User: The target is the 50S ribosomal protein L17 from a bacterium of the Parcubacteria group, perhaps only one domain of it. The binder is an antibody Fv, a heavy-chain and a light-chain variable domain.
Target sequence: MKRGNIPKFGRTMDRRSAMHKALATALIEHGRIKTTEAKGKALVKFMSKLTRQAKKETISSKRELAKILGDKAIKQLATIMPKLSLKGGCVRLIRLGQRKSDAASMVFVELIENSVK
Starting heavy-chain and light-chain sequences: VH: DVQLQESGPSLVKPSQTLSLTCSVTGDSVSKNSWSWIRKFPGNRLEYMGYVAYDGGARYNPSLKSRISITRDTSKNQYYLDLNSVTTEDTATYYCANALLQYWGQGTLVTVSA VL: DIVLTQSPATLSVTPGNSVSLSCRASQSISTFLHWYQQKSHESPRLLIKFANELVSGIPSRFSGSGSGTDFTLSINSVETEDFGMYFCQQVGTNPTTFGGGTKLEIK

Predicted complex (target, then binder):
């Protein structure tokens, strides 16, 4: 009799979740990262969810963030939260063209801050 | 080196609006978020709210109907307006950056007839 | 609002001795708690972030511990410059709130 619950469906979601966590952590810690356009677009969507949660400023929202981010990233996000826009989006994507080695479309993803320079 | 300096009246009559100015040097008001905090007689501190670098503001709910925090980026200043004051609003008022790392020296405002 | 209760209200200590100051939250705030010092005629100074992270420029005799509802600020070998008020602040939920303070004074 064949096993009816093969866990193949969960592995792709776990690896995608780990990738989003790593990219978001890097973005939060460094303010800007370079990545492929596909990963960058996914990160923008993911960060929109994270920053919307952070703007709630509740213990409940911080518990939700803790399910996704490590302790260092949560503290850094709380530190930069006052520098994030209250009126608009917090992350932007800047297209860089193709990487020479494999022609992958590359982008910067960065946290938006008010800069006049 | 960030420096903040409060200015405004030291005496305000009940029912009037308390208006204070914070002058910022060593940083740009347009690039950070800035807070007001007050300390009552008896050493109780109360966070009042902040204005974000994009001009949005967030206030302590207990003050929301009476408080306004605004800024003027051309003067590198931000402001506190507290409406309809009573003697219970007597306190030392501090300006500070949003993370409360840099504080002004504080200004005592007395509300008295 | 989250209430922070600091104890004792006043703590008398001889310079050179070590002390611990308590801050208790009315509900869990994880590690979202900061500590401040305010000396006479000065503005508050941030000492500790996030329960246990010492701020740059603060002497290493200061340390913090705790999570959830119970937090402690420790000062090893108190120096005369350490006397003054100490406040905790919760940064877990809006509005951020402060404890009533502990006055550290010379014995």
């Amino acid at each position: 009799m064949k096993r009816g619950n093969i866990p193949k469906f969960g592995r792709t979601m776990d690896r995608r979740s780990a990738m989003h966590k790593a990219l978001a952590t890097a973005l939060i810690e460094h303010g800007r990262i370079k990545t492929t356009e596909a990963k960058g677009k996914a990160l923008v969507k993911f960060m929109s969810k994270l920053t919307r949660q952070a703007k709630k400023e509740t213990i409940s929202s911080k518990r939700e963030l803790a399910k996704i981010l490590g302790d260092k990233a949560i503290k850094q996000l709380a530190t930069i939260m006052p520098k994030l826009s209250l009126k608009g989006g917090c992350v932007r994507l800047i297209r860089l063209g193709q990487r020479k080695s494999d022609a992958a479309s590359m982008v910067f993803v960065e946290l938006i801050e008010n800069s006049v320079k | 080196d960030v420096q903040l300096q409060e200015s405004g009246p030291s005496l305000v009559k009940p029912s009037q609006t308390l208006s204070l100015t914070c002058s910022v040097t060593g940083d740009s008001v347009s690039k950070n978020s800035w807070s007001w905090i007050r300390k009552f007689p008896g050493n109780r501190l109360e966070y009042m709210g902040y204005v974000a670098y994009d001009g949005g503001a967030r206030y302590n709910p207990s003050l929301k109907s009476r408080i306004s925090i605004t800024r003027d980026t051309s003067k590198n200043q931000y402001y506190l307006d507290l409406n309809s004051v009573t003697t219970e609003d007597t306190a030392t008022y501090y300006c500070a950056n949003a993370l409360l790392q840099y504080w002004g020296q504080g200004t005592l405002v007395t509300v008295s007839a | 609002d989250i209430v922070l209760t600091q104890s004792p209200a006043t703590l008398s200590v001889t310079p050179g001795n070590s002390v611990s100051l308590s801050c208790r939250a009315s509900q869990s705030i994880s590690t979202f708690l900061h500590w401040y010092q305010q000396k006479s005629h000065e503005s508050p100074r941030l000492l500790i972030k996030f329960a246990n992270e010492l701020v740059s420029g603060i002497p290493s005799r200061f340390s913090g511990s705790g999570s959830g509802t119970d937090f402690t600020l420790s000062i090893n070998s108190v120096e005369t410059e350490d006397f003054g008020m100490y406040f905790c602040q919760q940064v877990g939920t809006n509005p951020t709130t402060f404890g009533g303070g502990t006055k550290l004074e010379i014995k």
What does the binding site look like?

Advisor: It is a strongly basic surface built from helices and the loops beside them, with greasy patches between the lysines. Binder numbering here runs sequentially along each chain. In the starting model, the heavy chain covers target residues P82 to K87 and reaches E113. Its D54 bonds with S85 and the backbone of L86 and K87, and its R58 forms a salt bridge with target E57. The light chain covers E57 to K62 and the helix carrying I74, K75 and A78, with F32 and F50 packing there and E53 pairing with K75. Everything here, the structures as well as the binding outcomes, is a computer prediction; none of it has been measured. Each step is compared with the incumbent, the best-predicted design so far.

User: Start with light-chain S28V, in CDR-L1. What does the serine do?

Advisor: Very little: S28 sits at the edge, only grazing target I59 and R63. The mutation leaves the modelled interaction about as strong as before, so the incumbent keeps S28. V28 still grazes I59 but no longer comes near R63, and heavy-chain Y53 loses its packing on N114. Trading a small polar side chain for a small greasy one probably matters little where contact is this thin.

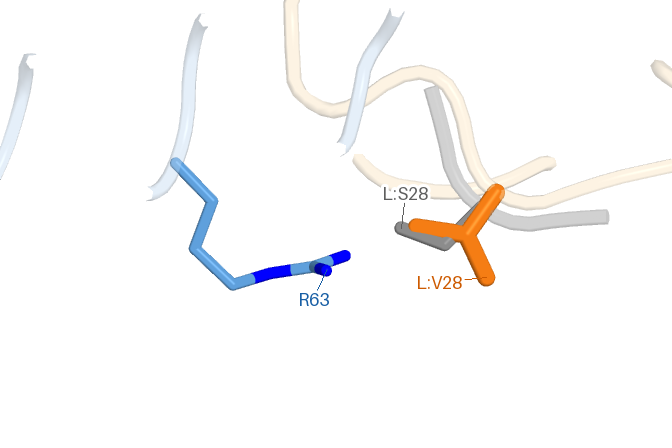
Light-chain S28V, with the old side chain in gray, the new one in orange and target residue R63 in blue. Throughout, dashed lines are the polar contacts of just the one model drawn; the text counts only contacts that most of the models share.

User: Now two light-chain mutations together, T31S + E53R. What is at stake?

Advisor: T31, in CDR-L1, lies loosely near target D71 and K75, while E53, in CDR-L2, holds a salt bridge with K75. With both changed, the modelled interaction gets much weaker, and the pair is dropped. The model no longer settles on a dependable arrangement, so no new contacts can be read. Arginine would set positive charge against the positive K75, a likely problem, though this step alone can't separate the two mutations.

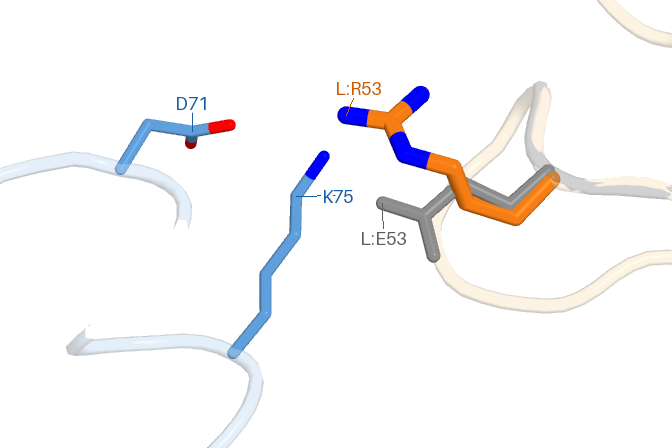
Light-chain E53R laid onto the incumbent's pose, near target residues D71 and K75.

User: What about a mutation on each chain, heavy-chain L99I + light-chain F50L?

Advisor: Both residues are greasy contacts. L99, in CDR-H3, packs against target T79 and P82; F50, in CDR-L2, packs against K75 and A78. The prediction turns sharply down: a much weaker modelled interaction, and neither mutation is kept. No reliable new contacts emerge. Both replacements stay greasy, so polarity can't be the reason, and the contacts don't show which change does the harm.

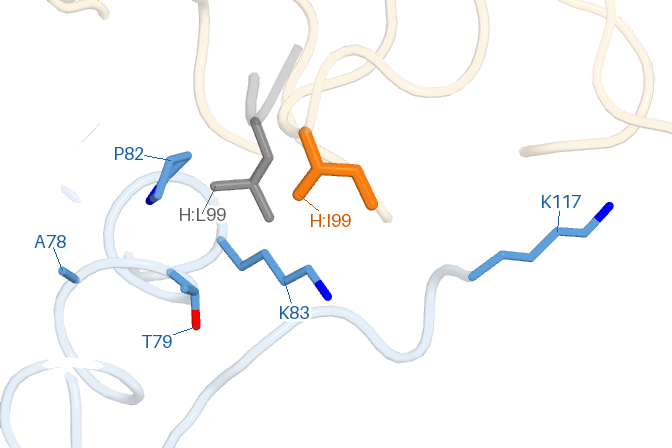
Heavy-chain L99I beside target residues A78, T79, P82, K83 and K117.

User: Then heavy-chain D54Y + light-chain F50H?

Advisor: D54, in CDR-H2, is the busiest heavy-chain residue here, bonding through its side chain to S85 and to the backbone of L86 and K87. F50 still packs on K75 and A78. Again the modelled interaction gets much weaker, and the incumbent stands. The binding pose is too uncertain to assign contacts to Y54 or H50. Tyrosine lacks aspartate's negative charge, which may matter beside K87, but F50H could share the blame.

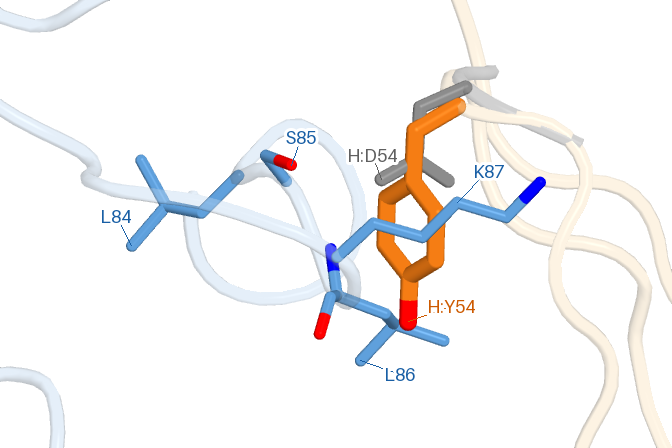
Heavy-chain D54Y laid onto the incumbent's pose, near target residues L84, S85, L86 and K87.

User: And heavy-chain D54W + light-chain F50L?

Advisor: The same two residues are at stake, with the same contacts: D54 on the S85 to K87 loop, F50 on K75 and A78. This version is also predicted to bind much more weakly, so it is set aside. Nothing trustworthy can be said about where W54 or L50 would sit. Tryptophan is bulky and uncharged, a doubtful stand-in for a small acid, yet the pairing again hides each mutation's share.

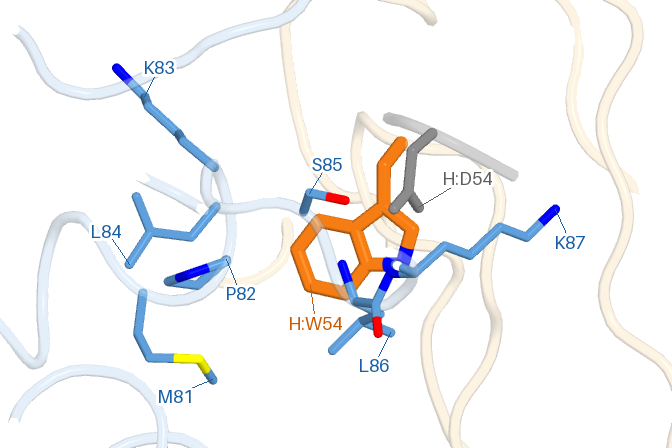
Heavy-chain D54W laid onto the incumbent's pose, near target residues M81 to K87.

User: Try a single mutation, light-chain F32N. What does that phenylalanine touch?

Advisor: F32, in CDR-L1, packs against target K62 and I74. Replacing it makes the modelled interaction much weaker, and F32 stays. The model finds no firm pose for N32. Since this mutation is alone, the loss belongs to it: asparagine is smaller and polar, and probably can't replace the broad greasy face of the aromatic ring.

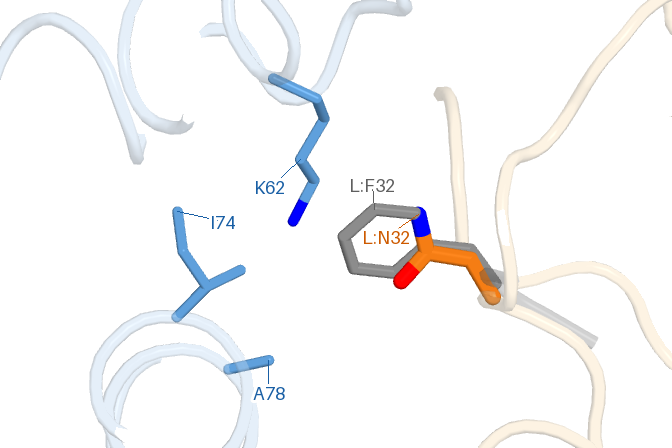
Light-chain F32N beside target residues K62, I74 and A78.

User: What about light-chain N94L?

Advisor: N94, in CDR-L3, meets target E57 through a hydrogen bond between the two backbones; its side chain adds no listed contact. Here the modelled interaction gets stronger, and N94L is carried forward into a new incumbent. L94 keeps the backbone bond and also packs on E57, while neighbouring T93 gains a bond to the backbone of I59. Some packing elsewhere is lost, including F32 on I74. Leucine's greasy bulk likely makes better use of this spot than asparagine did.

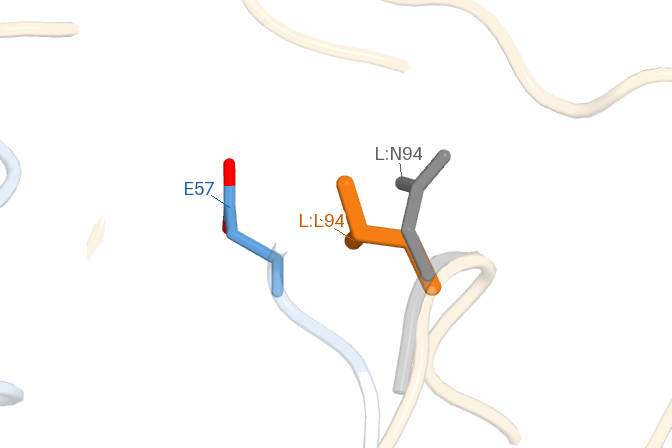
Light-chain N94L beside target residue E57.

User: From that incumbent, take heavy-chain S33D + G56I. What do those residues do?

Advisor: S33, in CDR-H1, packs on target P82 and bonds to its backbone, through both its own backbone and its side chain. G56, in CDR-H2, just brushes L86 and K87. Together the mutations leave a much weaker modelled interaction, and both are rejected. The new residues have no settled position. One adds charge and the other bulk where the originals are small and neutral; either could be the cause.

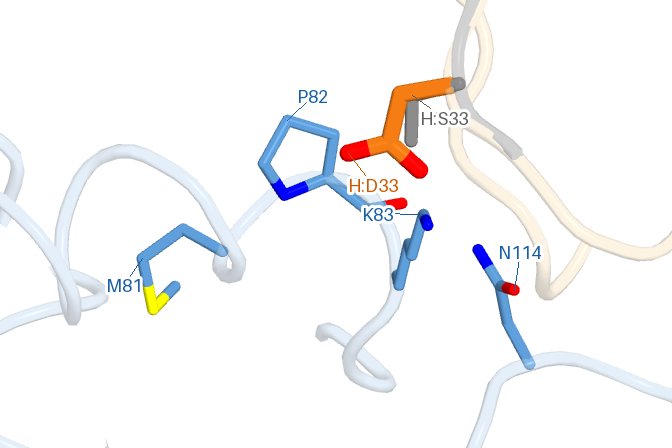
Heavy-chain S33D laid onto the incumbent's pose, near target residues M81, P82, K83 and N114.

User: Heavy-chain D54 again, now on its own: D54I?

Advisor: In this incumbent D54 still bonds to S85 and to the backbone of L86 and K87. By the prediction, the interaction gets much weaker, and D54 remains. No confident contacts replace the old ones. Isoleucine can neither form hydrogen bonds through its side chain nor carry charge, which plausibly explains the loss, and no second mutation confuses the reading.

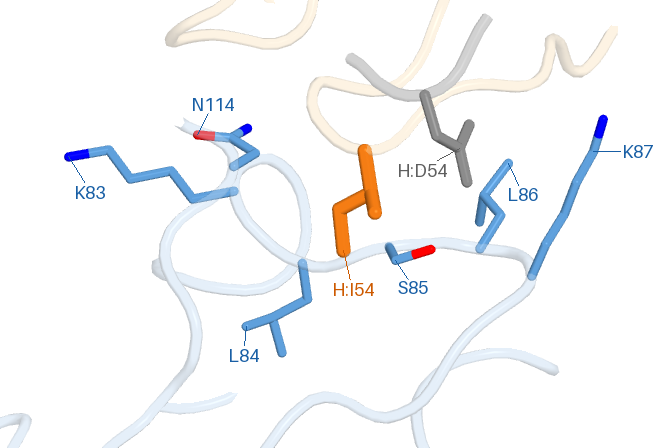
Heavy-chain D54I laid onto the incumbent's pose, near target residues K83 to K87 and N114.

User: Would heavy-chain D54N be gentler? It is nearly the same size and still polar.

Advisor: It is the closest test of what D54 offers, with the same bonds at stake. Even so, the modelled interaction becomes much weaker, and the mutation is discarded. The model can't place N54 with any certainty. Asparagine can still hydrogen-bond, so the missing negative charge is the likeliest difference, in keeping with the lysine next door.

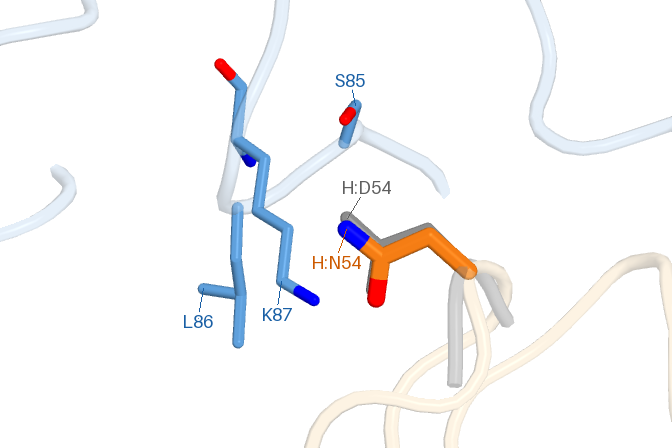
Heavy-chain D54N laid onto the incumbent's pose, near target residues S85, L86 and K87.

User: And heavy-chain Y53F + D54Y?

Advisor: Y53 packs broadly over target K83, L84, S85 and N114, beside D54 and its loop bonds. The pair gives a much weaker modelled interaction and goes no further. Neither new side chain has a dependable pose. Since D54 has already failed to tolerate two single replacements, D54Y is a likely culprit, which leaves Y53F essentially untested.

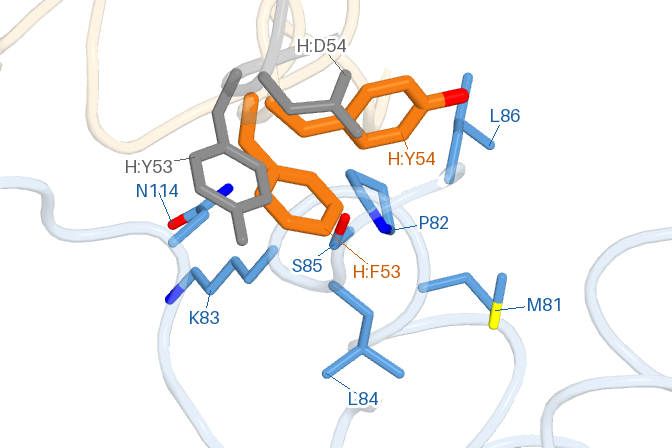
Heavy-chain Y53F + D54Y laid onto the incumbent's pose, near target residues M81 to L86 and N114.

User: Back to the light chain: E53F?

Advisor: E53 still holds its salt bridge with target K75. Losing it makes the modelled interaction much weaker, and E53 is retained. No steady contact is seen for F53. Phenylalanine has no charge to offer the lysine, and because the mutation stands alone, it strengthens the suspicion that E53R did harm earlier.

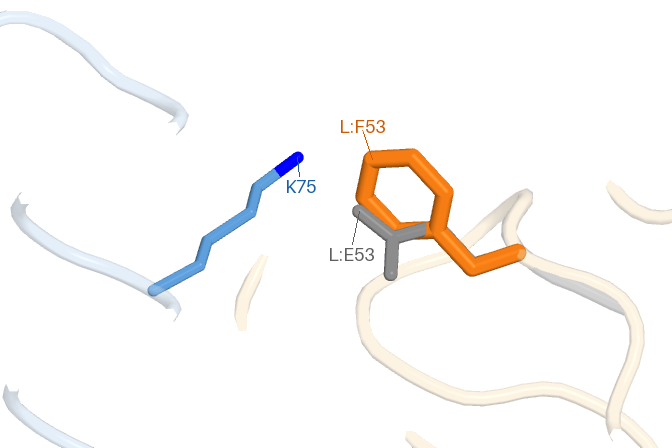
Light-chain E53F laid onto the incumbent's pose, near target residue K75.

User: What about heavy-chain L99N + light-chain S30D?

Advisor: L99 packs on target T79 and P82, while S30, in CDR-L1, has no steady contact. This time the modelled interaction gets stronger, and both mutations join the incumbent. N99 trades packing for a hydrogen bond to the backbone of T79. D30 packs on I59 and R63 and forms a salt bridge with R63, to which S28 now bonds as well. An acid facing an arginine is a sensible match, but the gain belongs to the pair.

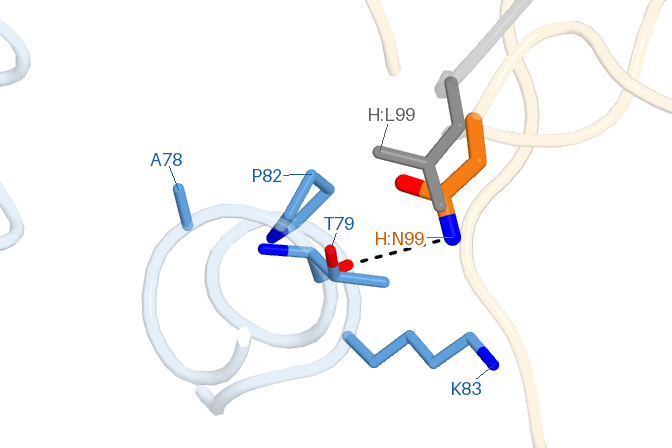
Heavy-chain L99N beside target residues A78, T79, P82 and K83.

User: Next, heavy-chain S33A + Y53L?

Advisor: S33 bonds through its side chain to the backbone of target P82, and Y53 packs on K83, L84, S85 and E113. Despite the lost bond, the modelled interaction gets stronger again, and both mutations are kept. A33 packs on P82 and K83; L53 packs on K83, I112 and E113. Small and greasy seems to suit the spot against P82, though the two contributions can't be separated.

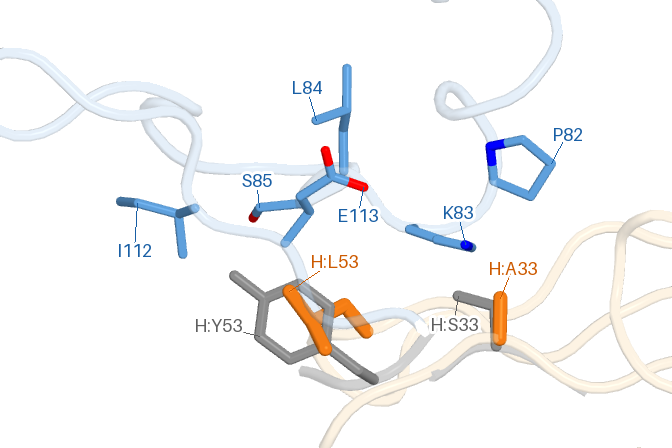
Heavy-chain S33A + Y53L beside target residues P82 to S85, I112 and E113.

User: Does tyrosine do better in this new setting? Take heavy-chain L53Y + light-chain T31S.

Advisor: L53 packs on K83, I112 and E113, and T31 only grazes K75. The modelled interaction stays about level, so the incumbent keeps L53 and T31. Y53 packs on K83, L84 and E113 and bonds to the backbone of I112, while S31 grazes K75 just as threonine did. Both side chains at 53 offer a sizeable greasy surface, which may be why they look interchangeable.

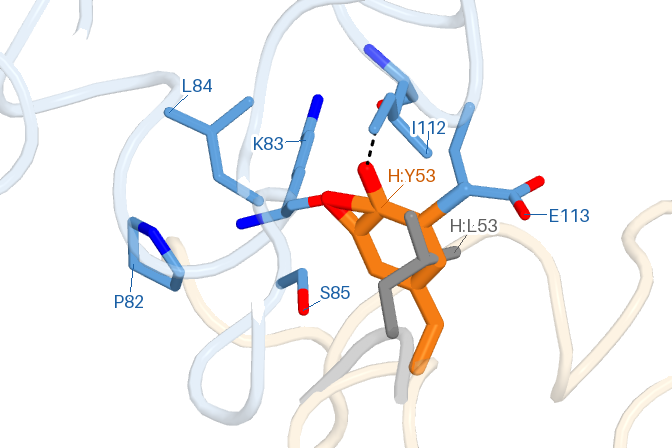
Heavy-chain L53Y beside target residues P82 to S85, I112 and E113.

User: And light-chain I29V + G92R?

Advisor: I29, in CDR-L1, lightly touches target I59. G92, in CDR-L3, forms backbone hydrogen bonds with I59 and K62. The modelled interaction gets much weaker, and neither mutation is adopted. No firm contacts can be read for V29 or R92. A large positive side chain close to K62 is an obvious suspect, but I29V isn't ruled out.

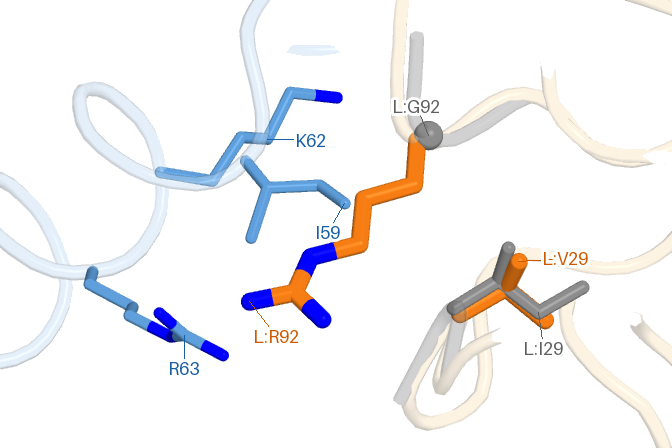
Light-chain I29V + G92R beside target residues I59, K62 and R63.

User: So which design stands at the end?

Advisor: The incumbent from the S33A + Y53L step. It carries light-chain N94L and S30D and heavy-chain L99N, S33A and Y53L, and its modelled interaction is much stronger than the starting design's.
Final heavy-chain and light-chain sequences: VH: DVQLQESGPSLVKPSQTLSLTCSVTGDSVSKNAWSWIRKFPGNRLEYMGYVALDGGARYNPSLKSRISITRDTSKNQYYLDLNSVTTEDTATYYCANANLQYWGQGTLVTVSA VL: DIVLTQSPATLSVTPGNSVSLSCRASQSIDTFLHWYQQKSHESPRLLIKFANELVSGIPSRFSGSGSGTDFTLSINSVETEDFGMYFCQQVGTLPTTFGGGTKLEIK

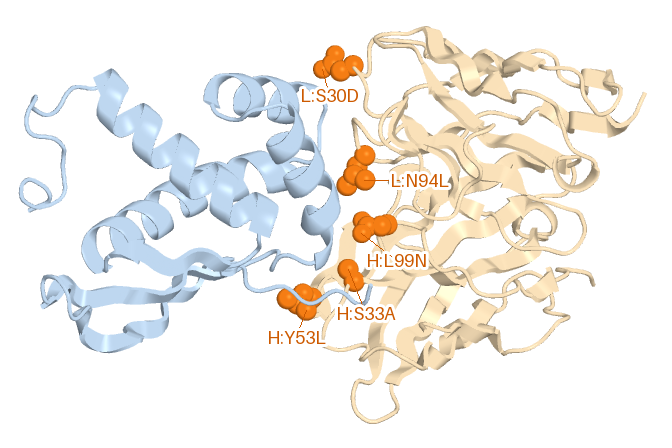
The whole final complex, with the target in pale blue, the binder in pale orange and the side chains that differ from the start as orange spheres.

User: What does this target want from a binder?

Advisor: The predictions favor acids placed precisely against its basic residues. Heavy-chain D54, on the S85 to K87 loop, is the clearest case: isoleucine and even asparagine fail there alone. Light-chain E53 should stay acidic to meet K75, and D30 offers R63 a similar partner, though its gain came alongside L99N. Heavy-chain R58 is the reverse case, a positive residue paired with target E57, and it was never varied.

Between the charges, the site favors greasy contact. Light-chain F32 should stay aromatic rather than become asparagine, and L94 adds useful packing on E57. Heavy-chain position 53 accepts leucine or tyrosine about equally, while position 33 seems to suit a small residue against P82.

What to avoid is removing or reversing the acids at heavy-chain 54 and light-chain 53. Bulk or positive charge at light-chain G92 also looks risky, though it was tested only beside I29V. Light-chain F50 is best left alone, since each of its replacements came with another mutation and none is cleanly judged. All of this is what the models expect; whether any of these designs really binds is still unknown.